Researcher: The target is TssJ, a type VI secretion system lipoprotein from Elioraea: MTARREAAPGRRLVLASLGAALVAAAGQPPPPVVDLTVQIGPNVNPGVDGRPLPVAVKLYLLTAAGRFQAADVFALIEREAATLGAELIASEQIVFEPGQTRQITREADGRTRFLGAAVLFRDIDRAQWKSIAPVASTGVTRLRLTADRLESALNPA

The starting design is a 65-residue minibinder: MRFRRFSDEEIDALFAAAENEDDAYEVLLYLLALSEYRDDDDDDDYVARFFSRYRDHRRRIRRRR

Computed backbone of the complex, before any changes:
């Protein structure tokens, strides 16, 4: 004996419409979230006298990695849109102090697949200034950007 | 923060006061700190000019003999 799935047309339509609206709103995946810890070491970015200096970090939300990986620092910074083209979703820049740790949480556009980081060291020609990490298309991607002396890295947290 | 944008002349004057690469870099940091932003419109051209000025000034310092 099978249970009947029958409801009056008006009630079914109302329930389906309400359920469809709720499912459409709840059924859209929430935007992916990037949860980034930026950890700046106490000896970061030494000046000529060896004193640590503040450092600027440029963060890039990207659809793909190729143009970011190929770019030199000044093309990336001075001509960002031309350099990254359609791979660029958004960018932001933040200045950090030596020894600073900050948590940065961003909802990202659903097309986001990578976070690129450019740490703008004073002695850029000797620095490991560029890194990139994948961003999951759903849910929270937890990353840690570290920078000390002239080296930076972007890794899963 | 309600900082007014610097004109190109003001930016050039800040860099002109920098006589070595470290001072030029500190001018760049100063400008970037005042202009923290998320880039989603035409305002990124303003910050890009800081880097262009810095790069050009650093190049002049390196060629000075």
């Amino acid at each position: 004996m099978t249970a009947r799935r029958e409801a009056a047309p008006g009630r079914r339509l109302v329930l389906a419409s309400l359920g469809a609206a709720l499912v459409a709103a709840a059924g859209q995946p929430p935007p992916p979230v990037v949860d980034l810890t930026v950890q700046i070491g106490p000896n970061v970015n030494p000046g000529v006298d060896g004193r640590p200096l503040p450092v600027a970090v440029k963060l890039y939300l990207l659809t793909a990695a190729g143009r970011f990986q190929a770019a030199d620092v000044f093309a990336l910074i001075e001509r960002e849109a031309a350099t990254l083209g359609a791979e660029l979703i958004a960018s932001e820049q933040i200045v950090f102090e030596p020894g600073q740790t900050r948590q940065i949480t961003r909802e990202a556009d659903g097309r986001t697949r990578f976070l690129g980081a450019a740490v703008l060291f004073r002695d850029i020609d000797r620095a490991q200034w560029k890194s990139i990490a994948p961003v999951a298309s759903t849910g929270v991607t937890r990353l840690r950007l570290t920078a000390d002396r002239l080296e930076s890295a972007l890794n899963p947290a | 923060m309600r900082f007014r944008r610097f004109s190109d002349e003001e930016i050039d004057a800040l860099f002109a006061a920098a006589e070595n690469e470290d001072d030029a870099y500190e001018v760049l940091l100063y400008l970037l700190a005042l202009s923290e932003y998320r880039d989603d419109d035409d305002d990124d051209d303003y910050v890009a000019r800081f880097f262009s000025r810095y790069r050009d000034h650093r190049r002049r310092i390196r060629r000075r003999r």

Where do they meet?

Modeller: The binder's second helix lies against target Pro54, Val55, Gln93, Phe121 and Arg122. The following loop reaches the target strand carrying Ile94 and Val95, and the third helix faces target Phe74, Ile77 and Glu78. All structures and binding changes here are predictions rather than measurements. Each mutant is compared with the baseline, the best design so far.

Researcher: What does S35A+E36D do in the loop?

Modeller: It is predicted to be tolerated. Binder position 35 only grazes target Gln93 either way. The shorter Asp36 keeps the hydrogen bond to the target's Val95 backbone but stops packing against Ile94. Without a gain, swaps are not carried forward.

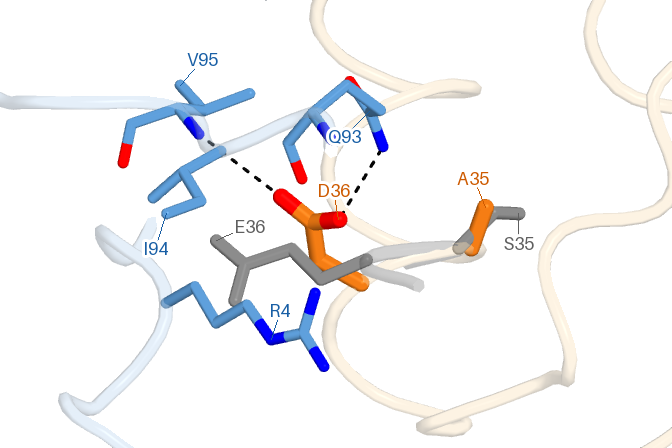
S35A+E36D near target Gln93, Ile94 and Val95, with old side chains gray, new ones orange and target residues blue. Here and below, any dashes link polar atoms that lie close in one sampled model; some don't hold up in repeat predictions, and the text doesn't count them.

Researcher: And L32N+R38D?

Modeller: Predicted binding is far weaker. Leu32, in the second helix, rests against target Gln93 and hydrogen-bonds to it through its backbone, while loop residue Arg38 has no steady partner. The mutant cannot be placed reliably. Losing leucine's nonpolar surface is a plausible cause, though neither swap is isolated.

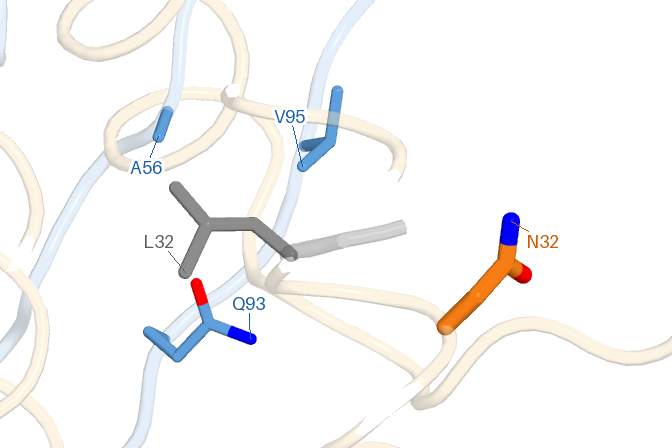
L32N overlaid on the baseline pose, near target Ala56, Gln93 and Val95.

Researcher: What about E26S+L32G, both in the second helix?

Modeller: The pair is predicted to be severely damaging, leaving no dependable pose. Binder Glu26 only brushes target Leu53, so suspicion again falls on losing Leu32. Glycine offers no side chain for packing and tends to loosen helices.

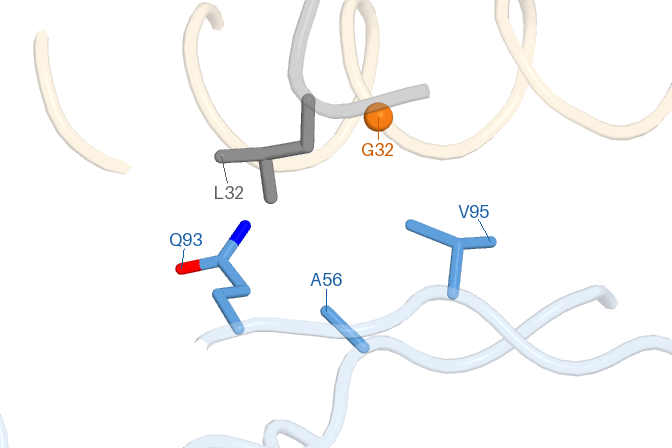
L32G near target Ala56, Gln93 and Val95.

Researcher: How does L29K+D44T fare?

Modeller: Predicted binding is weaker, and the pose is uncertain. In the baseline, second-helix Leu29 covers target Pro54 and Val55, and third-helix Asp44 sits near target Glu80. A charged lysine probably suits that nonpolar patch poorly, but the threonine's share is unknown.

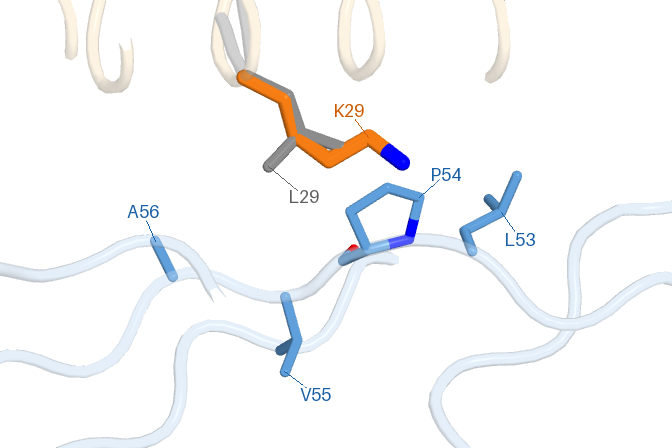
L29K overlaid on the baseline pose, near target Pro54 and Val55.

Researcher: And Y37H+F51I?

Modeller: Predicted binding is about the same. Loop position 37 has no steady contact before or after. In the third helix, Phe51 packs against target Ile77 and Leu120. Isoleucine keeps Ile77 and trades Leu120 for Glu78, apparently an even exchange.

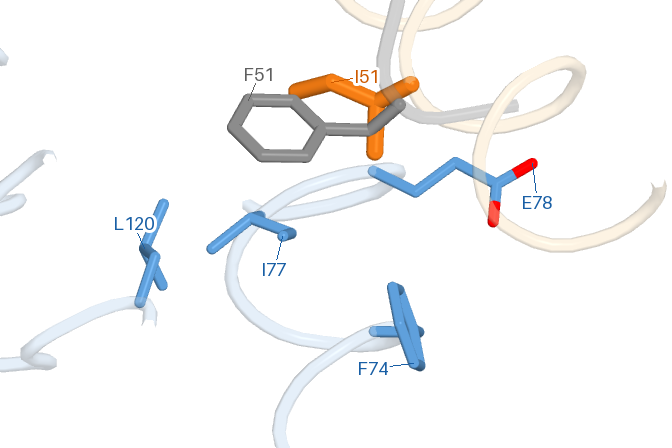
F51I among target Phe74, Ile77, Glu78 and Leu120.

Researcher: What about F51V alone?

Modeller: That is predicted to be tolerated too. Valine gives up target Leu120 but touches Phe74, Ile77 and Glu78, so an aromatic ring seems unnecessary. Elsewhere, binder Glu21 gains a salt bridge to target Arg122, while binder Asp22 meets target Gly47 and nears the like-charged Asp49.

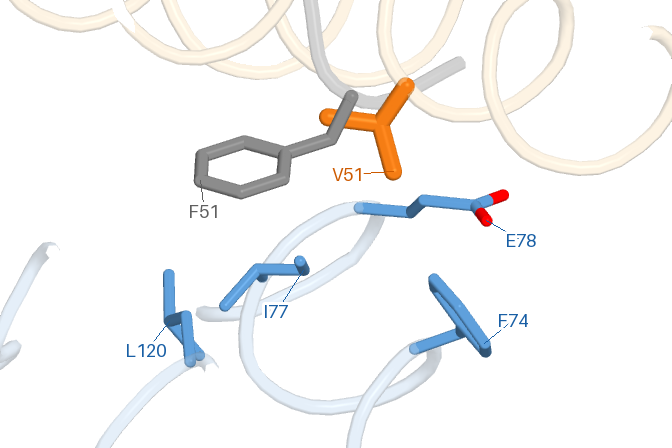
F51V among target Phe74, Ile77, Glu78 and Leu120.

Researcher: What happens with Y54E in the third helix?

Modeller: Predicted binding is much weaker, with no trustworthy pose. Binder Tyr54 only skims target Arg122, so the contacts do not explain the loss. The ring may support the binder's own fold.

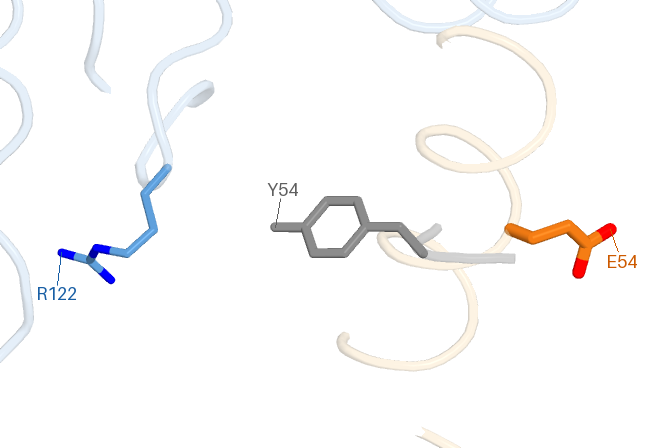
Y54E overlaid on the baseline pose, beside target Arg122.

Researcher: And Y37E?

Modeller: It leaves predicted binding essentially unchanged. Neither tyrosine nor glutamate steadily engages the target from this loop position, which may be why the added charge matters little.

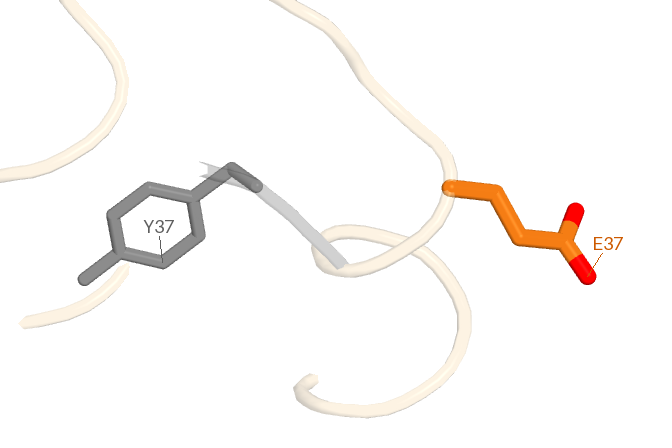
Y37E with the old binder overlaid on the new pose and no target residue close enough to draw.

Researcher: What does D39Y+F51Y do?

Modeller: The pair is predicted to be tolerated. Loop residue Asp39 has no steady partner, whereas Tyr39 packs against target Ala90 and Ser91 and forms a backbone-to-backbone hydrogen bond with Ser91. Binder Tyr51 keeps phenylalanine's contacts. The added contacts bring no clear gain.

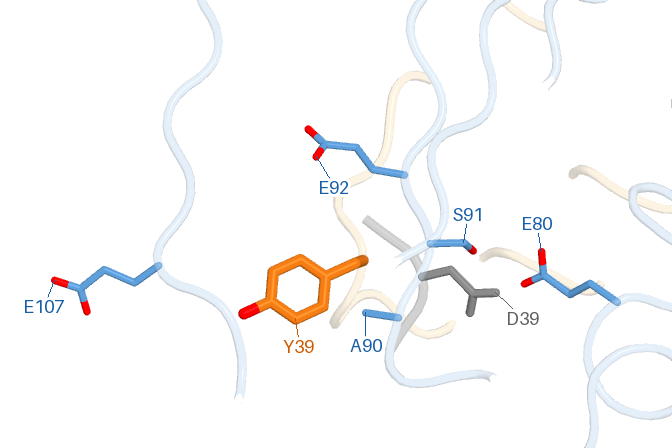
D39Y near target Ala90, Ser91 and Glu92.

Researcher: How about R55H in the third helix?

Modeller: This swap is predicted to be damaging. Binder Arg55 lies against target Phe74 and forms a salt bridge with Glu78, despite the nearby positive Arg79. The mutant's placement is unclear, but a shorter, mostly neutral histidine probably cannot do both jobs.

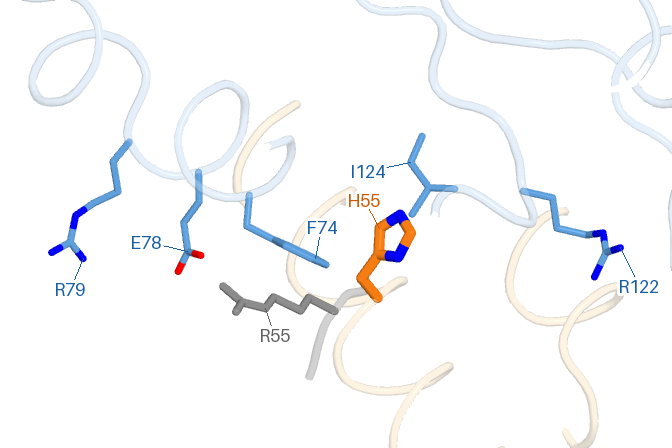
R55H near target Phe74, Glu78 and Arg79.

Researcher: And D39T+R62G?

Modeller: Predicted binding holds about level. Binder position 39 still lacks a steady contact, and Gly62 removes the third helix's salt bridge to target Asp125. Possibly in compensation, binder Ala33 meets target Val95, and binder Arg38 hydrogen-bonds to the target's Ser91 backbone.

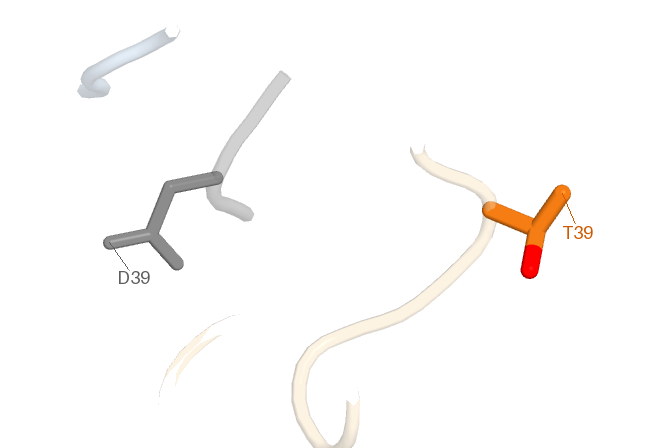
D39T with the old binder overlaid on the new pose and no target residue within drawing range.

Researcher: What about L29M+A48S?

Modeller: It is predicted to be tolerated. Binder Met29, still nonpolar, keeps target Pro54 and Val55 and adds Ala56. In the third helix, Ala48 packs against target Glu78, which serine only grazes. Among other shifts, binder Tyr25 gains a hydrogen bond to the target's Pro54 backbone, and binder Arg62 loses its salt bridge.

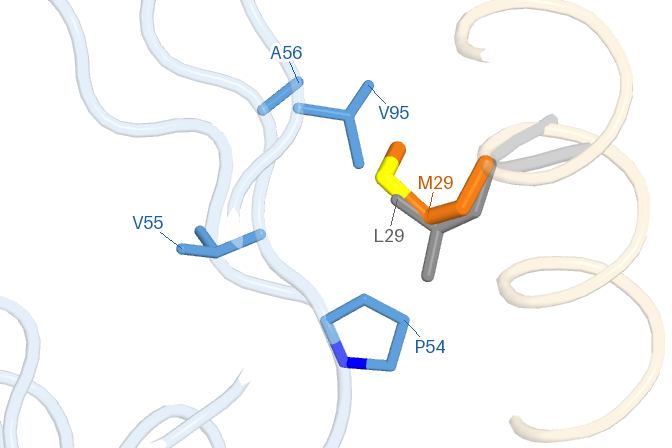
L29M beside target Pro54, Val55 and Ala56.

Researcher: And A48N alone?

Modeller: Predicted binding hardly changes. Asparagine rests against target Glu78 as alanine does, suggesting room for a modest polar side chain.

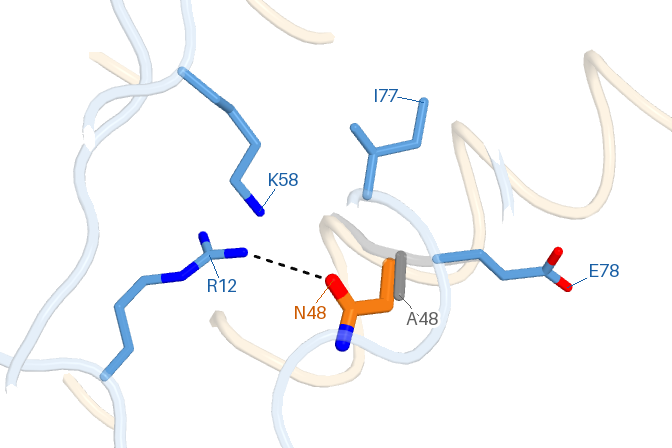
A48N near target Lys58, Ile77 and Glu78.

Researcher: How does Y25L+R38Q fare?

Modeller: Predicted binding is weaker, and no reliable pose emerges. Tyr25, in the second helix, packs against target Phe121 and Arg122 and hydrogen-bonds to Asn45 and the Leu120 backbone. Leucine lacks both ring and hydroxyl, making it a likelier cause than the swap at the unengaged binder Arg38.

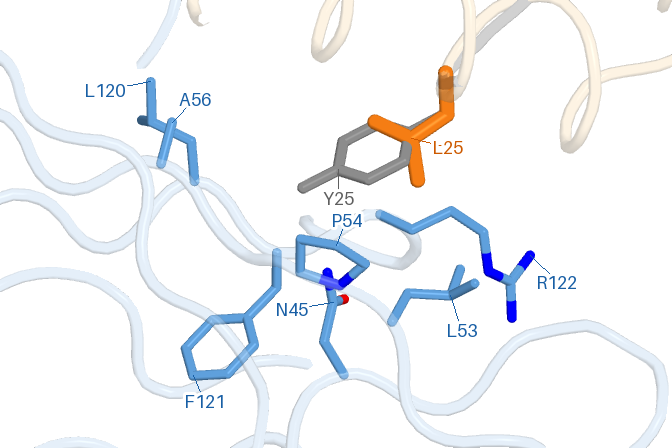
Y25L overlaid on the baseline pose, near target Asn45, Leu120, Phe121 and Arg122.

Researcher: What about D44A?

Modeller: Predicted binding is far stronger, and this mutant becomes the baseline. Binder Asp44 holds a negative charge near target Glu80, whereas alanine only brushes Glu80 and Ser91. Relief of repulsion is the likely reason, and alanine also suits a helix. Binder Leu32 now packs against target Ala56, binder Ala33 meets target Val95, and binder Tyr37 hydrogen-bonds to target Ser91. D44T also removes the charge, but L29K may mask any benefit in that mutant.

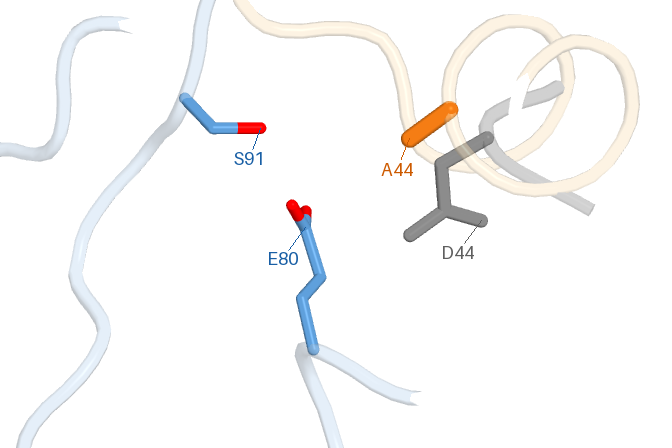
D44A near target Glu80 and Ser91.

Researcher: And F51L+R60E on that baseline?

Modeller: The pair is predicted to be advantageous, and both swaps are carried forward. Binder Leu51 keeps target Ile77 and lets go of Leu120, while neighboring binder Ser52 gains packing against target Glu78. Position 60, in the same helix, has no steady contact either way. The contacts do not clearly explain the gain, and neither swap can take sole credit.

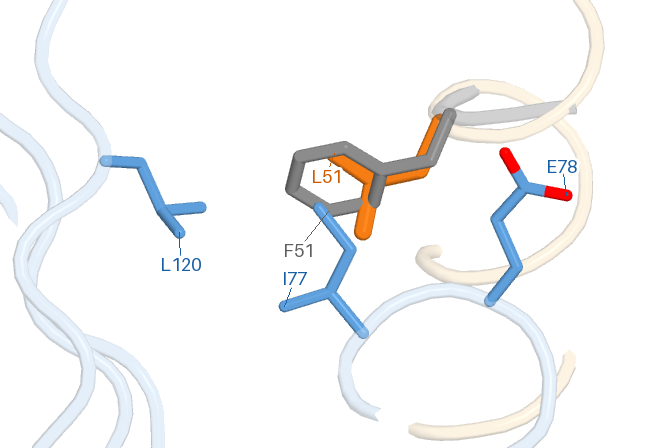
F51L near target Ile77, Glu78 and Leu120.

Researcher: What does A33I+L51Y do?

Modeller: Predicted binding is weaker, so the baseline stands. Second-helix Ile33 touches target Val95 as alanine does, and binder Tyr51 keeps target Ile77, regains Leu120 and hydrogen-bonds to Gln93. However, binder Leu32 loses its packing with target Ala56 and its backbone bond to Gln93, and binder Tyr37 stops packing against target Ser91. Extra bulk may displace them. Tyr51 is tolerated in an earlier mutant, so Ile33 or the changed context may be responsible.

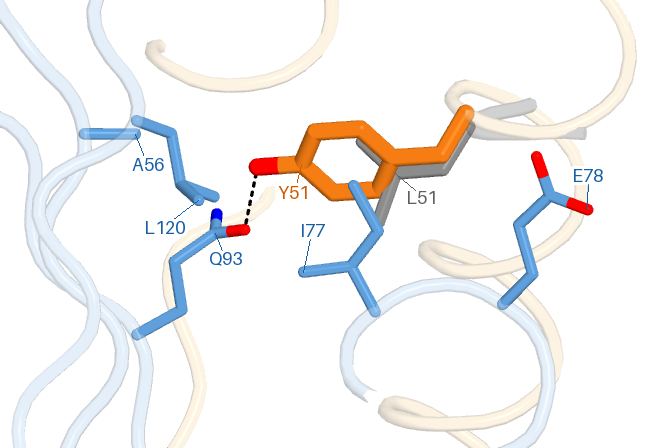
L51Y near target Ala56, Ile77, Gln93 and Leu120.

Researcher: Which design is best overall?

Modeller: The one carrying D44A+F51L+R60E, with a confidently modelled interface and far stronger predicted binding than the start: MRFRRFSDEEIDALFAAAENEDDAYEVLLYLLALSEYRDDDDDADYVARFLSRYRDHRREIRRRR

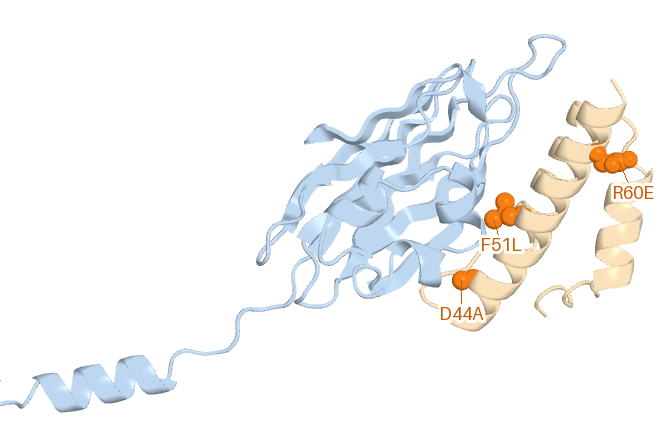
The final complex, with the target pale blue, the binder pale orange and the side chains from D44A+F51L+R60E as orange spheres.

Researcher: What does this target want from a binder?

Modeller: On the binder's second helix, the predictions favor a hydrogen-bonding aromatic at 25, leucine or methionine at 29 against target Pro54, and leucine at 32 against target Ala56 and Gln93, although this evidence comes from paired swaps. In the final design, binder loop residues 36 to 39 line target residues 90 to 95, partly through backbone hydrogen bonds.

On the third helix, they favor a small, uncharged residue at 44, a hydrophobic side chain at 51 against target Ile77, tyrosine at 54, and arginine at 55 to reach target Phe74 and Glu78. They argue against a negative charge near target Glu80 or at binder position 54. More tentatively, they disfavor lysine at binder position 29, asparagine or glycine at 32, and added bulk at 33 and 51 together.